# Designing a minibinder against a Gp13 family phage protein

The target was a Gp13 family phage protein from an unclassified Veillonella, possibly a single domain of it.

Target sequence: MQGTIIKRSGKANDKRLLGDLVELAKRLRTIDVIECMAMGADNATHGLLLSTACSAQWWIEYECIAGVESPIWAYGIGDEYHTGLGYCIWFLGSQRLQESKYCQRYFLEESKRIINEWQQQGSLWNCISKDNKASIRWLRWLGATFIEGVNLPEGFLLFTLPKKGSE

Its site spanned a largely nonpolar helical surface (Leu18, Val22, Met39, His46, Leu49, Leu50), flanked by Lys15 and Lys26. It also included strands bearing Trp125, Ile147 and Leu158, and a loop carrying Asp79, Glu80, His82 and Leu85. The binder had 74 residues and met this site with two helices.

Starting binder: MLSYEEMKKKLLKKVEKVAEELKESIEEDGDDELLEAYDSFIDGADSRVSAAVRFILSASESLREYLRERERER

The two are predicted to dock like this:
Amino acid sequence: MQGTIIKRSGKANDKRLLGDLVELAKRLRTIDVIECMAMGADNATHGLLLSTACSAQWWIEYECIAGVESPIWAYGIGDEYHTGLGYCIWFLGSQRLQESKYCQRYFLEESKRIINEWQQQGSLWNCISKDNKASIRWLRWLGATFIEGVNLPEGFLLFTLPKKGSE
Amino acid sequence: MLSYEEMKKKLLKKVEKVAEELKESIEEDGDDELLEAYDSFIDGADSRVSAAVRFILSASESLREYLRERERER
């Protein structure tokens, strides 16, 4: 069944969204949980809470079916420009992305739009497990460069996306 | 780039601010799940922030090495 996608913008003091983040954390794709823990989080909930606390802007999106809103992913952009790297970006998705072609298509279209907007502000970066093949394909499609790192967690790559559109 | 200590201090302050802003709502609602998430998040915040800062520094070094290798291959 196909539902409506609802998007909400989150800020650090938006108390309504914290329960939704906890619920999303319970449903994250296994690879997203593994990535959170490899980077030092005790669990997916802590990973999401830290990511939102470090973000200039973040969003959570829901699939709404028959009036029931279920969080399906969250994403954001960091508030700190790191010299050489740019802004850290993050996406954490639920298992629903593996189950629904509609959600997959929506994610691809929406993420391309938001990543392009972010690239107008600066280069973008994060790290990703080599085992996260779907997300690596997505990032390659967006034009990311992947880099073998030093002192990164075993099996992880750094990715970068260049700044667009400036002189 | 900020030093490890400067980045850690800045990031930990952000995390502590978010936690303070949430405190009243969680206590008022009596939501055990959110209360557990809040307590757990704060209890380990120093360690998680330390890991995040080390991660940023490792990413920065990885990019510098990559750019050096590209220059040598020209």

None of these binders was made or assayed; all structures and binding effects were predictions. Each candidate was built from, and compared with, the best design up to that point, called the working design. Edits always refer to binder residues.

## Candidate 1

The pair p.Phe55Asn + p.Ser58Ala was predicted to strengthen binding and became the working design. On the second helix, Phe55 had rested against the target's Met39, Cys127 and Pro153. Asn55 kept only Met39 but added a hydrogen bond to its backbone. Nearby, Ala58 gave up serine's hydrogen bond to the backbone of target Asn151 and packed against Asn151 and Leu152. Either exchange could have supplied the gain.

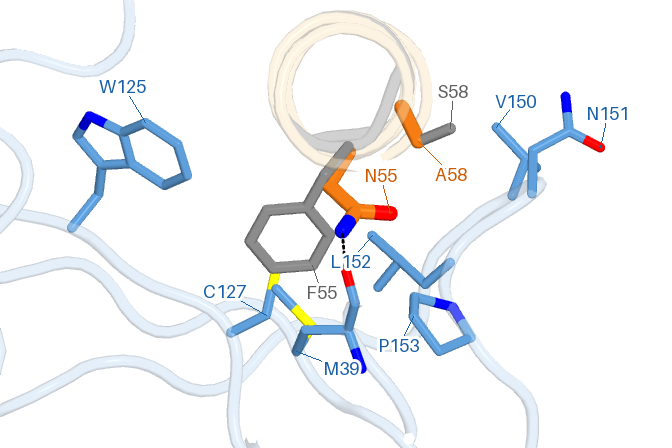
Edits p.Phe55Asn + p.Ser58Ala near target Met39, Asn151 and Leu152, with old side chains gray, new ones orange and target residues blue. The close-ups each come from a single predicted structure, whose polar contacts are dashed; a bond that most other predictions lack is treated as absent in the text.

## Candidate 2

The edits p.Val18Trp + p.Ala37Thr were computed to be strongly unfavorable. Val18, on the first helix, had sat against target Ala53, while Ala37, on the second, grazed target Val22, Thr45 and His46. The candidate could not be placed reliably on the target. Both side chains grew, so crowding was a plausible but unconfirmed cause.

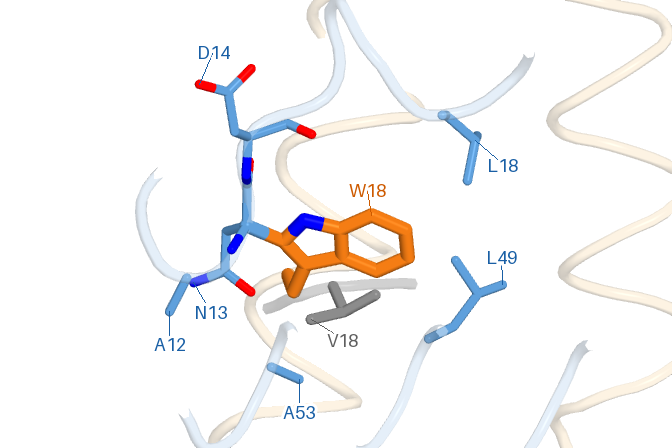
Edit p.Val18Trp among target Leu18, Leu49 and Ala53.

## Candidate 3

Together, p.Ser62Met + p.Tyr66Ala were predicted to weaken binding sharply. Ser62 had touched target Gly149 and hydrogen-bonded to the Val150 backbone. Methionine lost that bond but reached target Ile147, Leu152 and Leu158. Ala66 still met target Ile147, though with far less surface than tyrosine offered. Losing the ring may have outweighed the new packing.

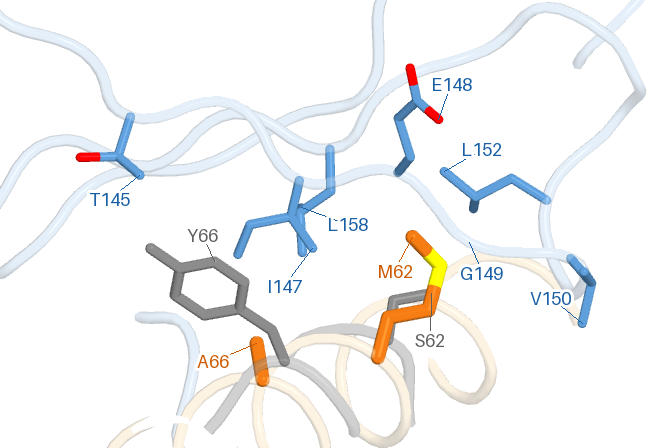
Edits p.Ser62Met + p.Tyr66Ala beside target Ile147, Leu152 and Leu158.

## Candidate 4

The combination p.Lys10Arg + p.Arg48Leu + p.Ser62Leu was predicted to be beneficial, and all three edits were carried forward. Arg10, on the first helix, preserved the salt bridge to target Glu80. Midway along the second, Leu48 surrendered arginine's salt bridge to target Asp42 and hydrogen bond to His46, but kept packing on Ala41 and His46 and added Leu50.

Leu62 reached the same target residues as methionine had, this time with the binder's Tyr66 intact. Covering nonpolar surface seemed to repay the lost polar bonds, although no single edit could be credited.

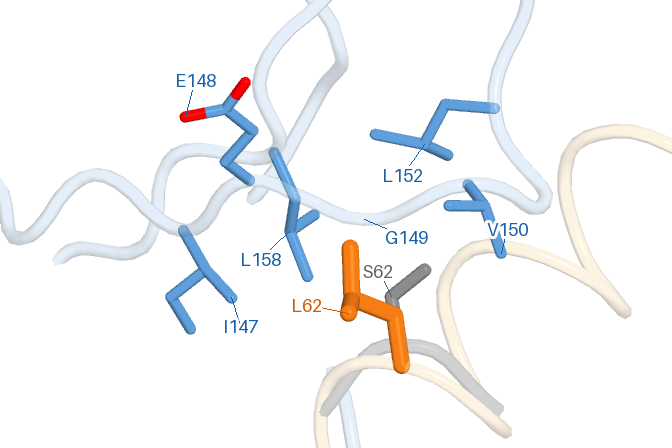
Edit p.Ser62Leu beside target Ile147, Leu152 and Leu158.

## Candidate 5

For p.Leu22Lys + p.Ala58Leu + p.Ala59Gly, the computed effect was highly unfavorable. Lys22 still met target Leu18, and Leu58 still met target Asn151. Ala59 had nestled against the target's Leu85 and Trp125, whereas glycine only brushed Leu85 and Leu158. Glycine's lack of a side chain and poor helix propensity could have hurt, as could a charge beside target Leu18.

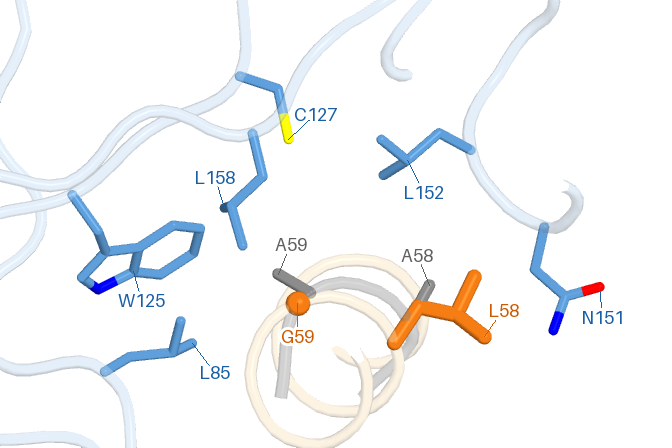
Edits p.Ala59Gly + p.Ala58Leu near target Leu85, Trp125 and Asn151.

## Candidate 6

The set p.Leu11Ile + p.Glu28Lys + p.Ala59Phe was predicted to be neutral, so the working design stood. Position 11 remained at the fringe of target Cys54, and reversing the charge at loop position 28 removed a salt bridge to target Lys15. Phe59 extended alanine's contacts to target Met39, Cys127, Leu152 and Leu158. There was apparently room for a ring, whose packing may have offset the lost bridge.

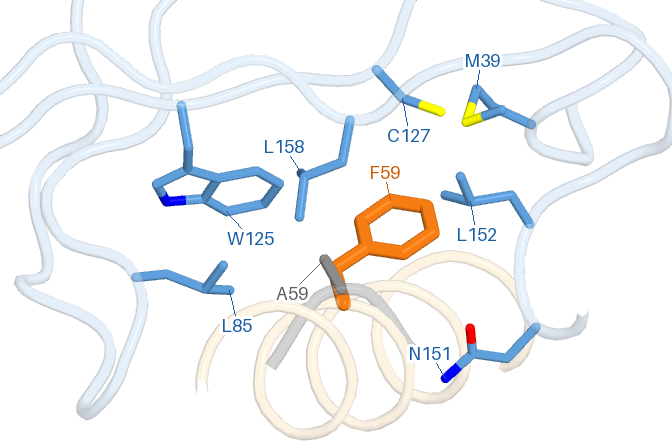
Edit p.Ala59Phe among target Met39, Leu85, Trp125 and Leu158.

## Candidate 7

With p.Met7Leu + p.Asp29Tyr, binding was predicted to weaken greatly, and no dependable bound arrangement emerged. Neither Met7, in the first helix, nor Asp29, in the connecting loop, had held a steady target contact, so the contacts did not explain this result.

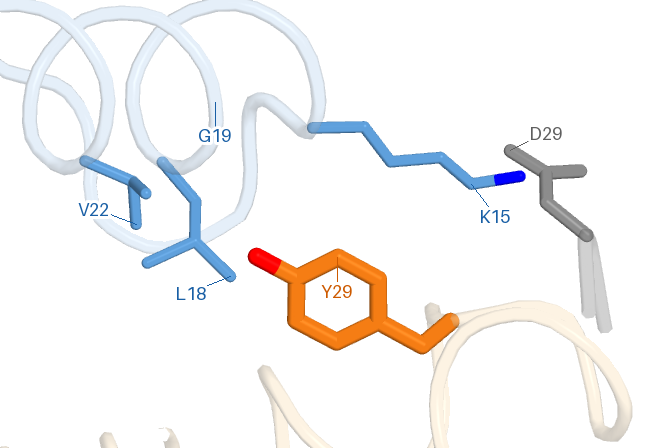
Edit p.Asp29Tyr, laid onto the working design's pose, near target Lys15, Leu18 and Val22.

## Candidate 8

The edits p.Ser25Pro + p.Leu62Phe + p.Leu63Ala left predicted binding about unchanged and were not kept. Pro25 touched target Lys15 as serine had. Phe62 retained target Ile147 and added Val150, but lost Leu152 and Leu158 among others. Ala63 stayed on target Leu85, exchanging Thr160 for Gly84. This region seemed to accept more than one arrangement of nonpolar side chains.

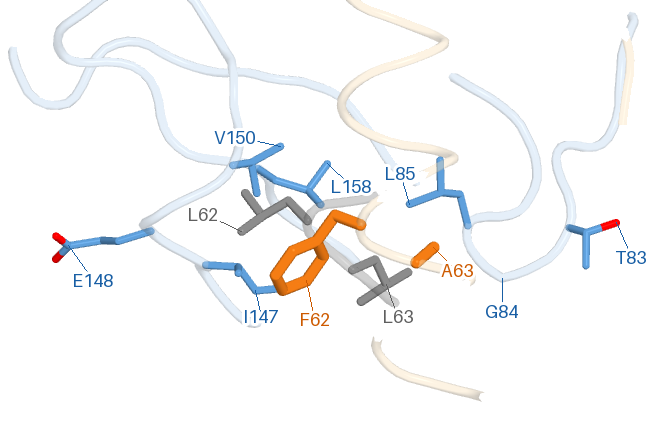
Edits p.Leu62Phe + p.Leu63Ala near target Gly84, Leu85, Ile147 and Val150.

## Candidate 9

A neutral effect was predicted for p.Glu21Leu + p.Asn55Thr, and the working design stayed. Glu21, on the first helix, had skimmed target Ala12 and Asn13; leucine settled against Asn13 and Lys15. Thr55 kept packing on target Met39 without the backbone hydrogen bond. That bond was either dispensable or compensated by the new packing.

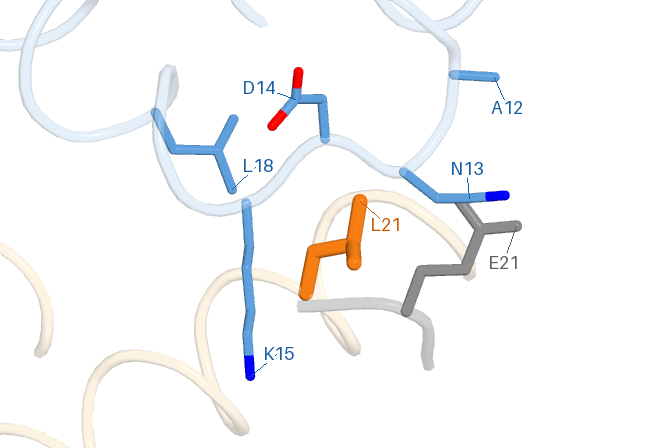
Edit p.Glu21Leu beside target Ala12, Asn13 and Lys15.

## Candidate 10

The trio p.Arg10Tyr + p.Leu11Trp + p.Asn55Met was predicted to be severely deleterious. Tyr10 replaced the salt bridge to target Glu80 with a hydrogen bond and packing, and the bulky Trp11 lay against target Cys54 and Glu80. Met55 lost the hydrogen bond to target Met39 while regaining the contacts phenylalanine once had. Added bulk did not rescue the design, perhaps because the acidic loop preferred a positive partner.

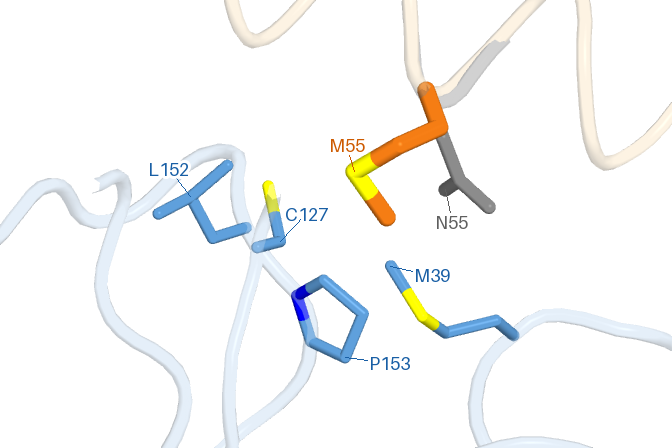
Edit p.Asn55Met near target Met39, Cys127 and Pro153.

## Candidate 11

Combining p.Arg10Glu + p.Asn55Gly + p.Ile56Leu was computed to be very unfavorable. Glu10 no longer engaged target Glu80, as expected for like charges, and Gly55 lost hold of target Met39. Leu56 preserved isoleucine's packing on target His82 and Trp125, making the other two edits the likelier causes.

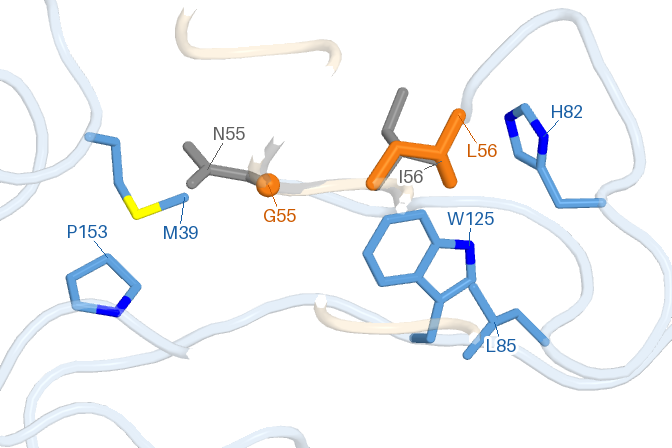
Edits p.Ile56Leu + p.Asn55Gly near target Met39, His82 and Trp125.

## Candidate 12

The edits p.Phe41Ala + p.Leu48Tyr + p.Tyr66Val were predicted to weaken binding drastically. Phe41, on the second helix, had covered target His46 and Leu49, with a backbone hydrogen bond to His46. Leu48 had adjoined the same histidine, and Tyr66 had rested on target Ile147. With two rings removed and another introduced, the binder's placement became uncertain, and the damage could not be apportioned.

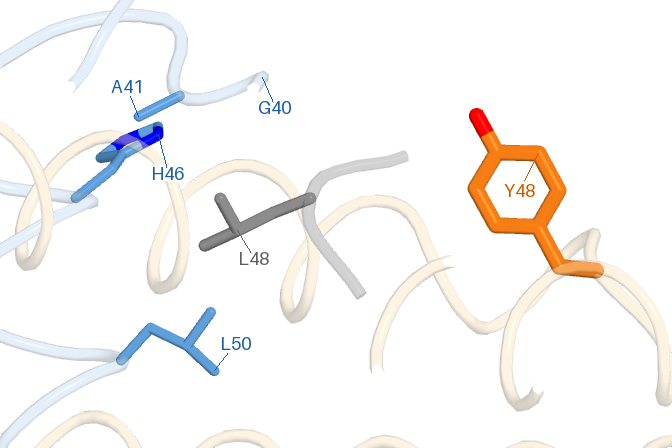
Edit p.Leu48Tyr, laid onto the working design's pose, near target Ala41, His46 and Leu50.

## Candidate 13

A strongly deleterious effect was predicted for p.Glu33Ile + p.Leu48Asp. No trustworthy complex was obtained. Isoleucine could not reproduce the salt bridge from Glu33, early in the second helix, to target Lys26. Aspartate would put a short, charged group where leucine had covered target Ala41, His46 and Leu50. Either mismatch might have sufficed.

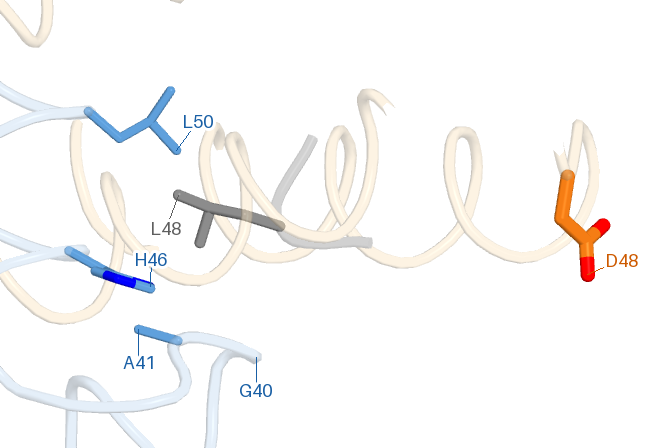
Edit p.Leu48Asp, laid onto the working design's pose, beside target Ala41, His46 and Leu50.

## Candidate 14

The pair p.Ser40Tyr + p.Glu61Tyr was computed to be markedly unfavorable. Both positions lay on the second helix. Tyr40 retained a backbone hydrogen bond to target His46 but lost the one from serine's side chain. Position 61 only grazed target Asn151, before and after. The result suggested that a small hydroxyl suited the histidine better than one at the end of a ring.

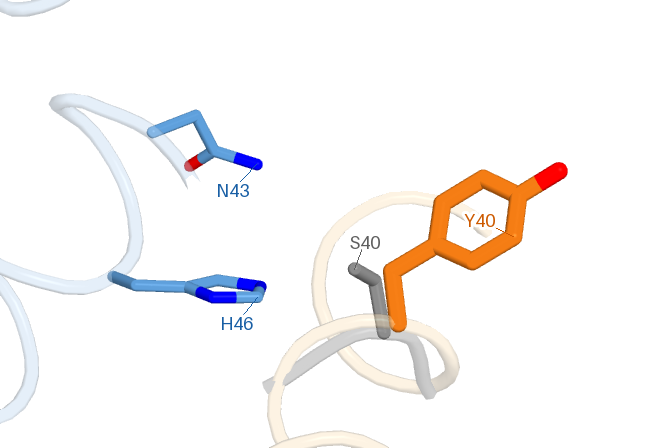
Edit p.Ser40Tyr near target Asn43 and His46.

## Candidate 15

Binding was predicted to weaken substantially with p.Glu21Arg + p.Phe41Asn, and the binder found no convincing position on the target. Glu21 had made only glancing contacts, whereas Phe41 had packed on target His46 and Leu49. A small polar amide probably could not replace that ring, although arginine near target Lys15 might also have hurt.

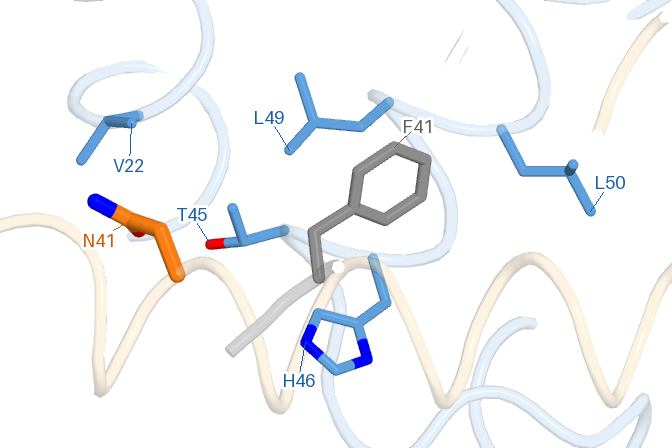
Edit p.Phe41Asn, laid onto the working design's pose, among target His46, Leu49 and Leu50.

## Candidate 16

The edits p.Asp29Tyr + p.Arg64Leu were predicted to be highly deleterious, again leaving the complex poorly defined. Neither Asp29 nor Arg64, late in the second helix, had steadily touched the target. The edit shared with candidate 7 cast suspicion on Tyr29, perhaps through an effect on the binder's loop, but the contacts offered no explanation.

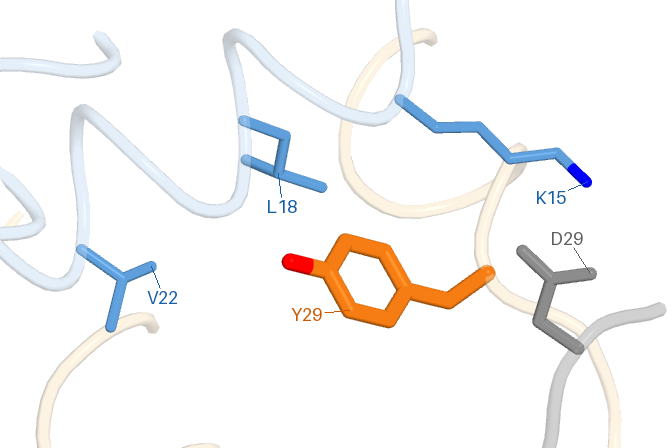
Edit p.Asp29Tyr, laid onto the working design's pose, beside target Lys15, Leu18 and Val22.

## Candidate 17

The first-helix edits p.Lys14Asn + p.Leu22Val were computed to be favorable and entered the working design. Lys14 had formed salt bridges with target Asp79 and Glu80. The shorter asparagine hydrogen-bonded to Asp79, stayed against Cys54 and added Ala53. Val22 lost leucine's contact with target Leu18, but the binder's Tyr38 gained a hydrogen bond to that residue's backbone.

Binder Leu11 and Ala37 also gained packing on target Cys54 and Val22, respectively, while binder Ser40 lost its backbone bond to target His46. The smaller side chains may have let the helices settle more snugly.

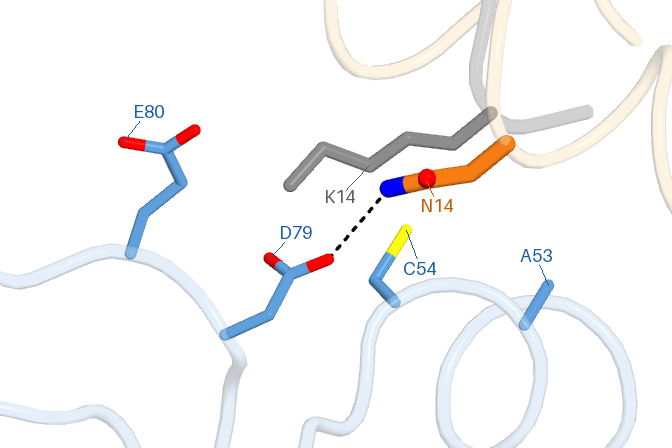
Edit p.Lys14Asn among target Ala53, Cys54, Asp79 and Glu80.

## Candidate 18

For p.Glu21Gln + p.Ala37Ile + p.Phe41Met, a large unfavorable effect was computed, with no reliable binding geometry. Glu21 had by now been touching target Ala12 and Leu18, Ala37 target Val22, and Phe41 target His46, Leu49 and Leu50. A branched side chain may have crowded position 37, or flexible methionine may have been a poor substitute for a flat ring.

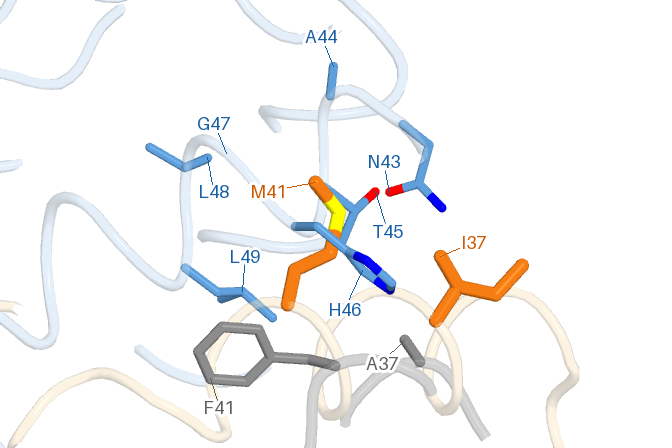
Edits p.Phe41Met + p.Ala37Ile, laid onto the working design's pose, near target Thr45, His46 and Leu49.

## The final design and what the target wanted

The best design was candidate 17, which also carried the edits of candidates 1 and 4. It was predicted to bind far better than the starting binder, with a confidently modelled interface.

Final binder: MLSYEEMKKRLLKNVEKVAEEVKESIEEDGDDELLEAYDSFIDGADSLVSAAVRNILAASELLREYLRERERER

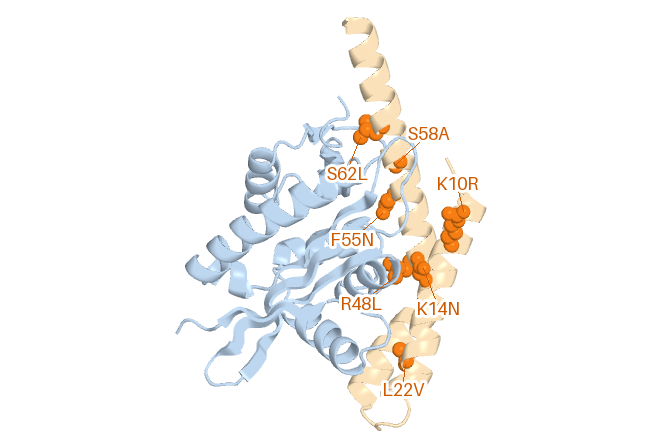
The final complex, with the target pale blue, the binder pale orange and side chains differing from the start as orange spheres.

The predictions favored nonpolar packing along the binder's second helix: aromatic Phe41 and aliphatic Leu48 around target His46 and Leu50, Ile56 and Ala59 against target Trp125, and Leu62 and Tyr66 over target Ile147. Phenylalanine was tolerated at binder position 59 or 62 alongside other edits.

They also favored well-placed polar partners: binder Arg10 for target Glu80, Glu33 for target Lys26, Ser40 for target His46, and Asn14 for target Asp79. A small polar residue at binder position 55 suited target Met39. Salt bridges were not always needed, since improved designs gave them up at positions 14 and 48.

The predictions argued against replacing binder Phe41, shrinking Tyr66, removing the positive charge at 10, or enlarging Val18, Ala37 or Ser40. They also disfavored glycine at 55 or 59, aspartate or tyrosine at 48, and tyrosine at 29. Because every candidate combined edits, these preferences remained inferences about individual positions.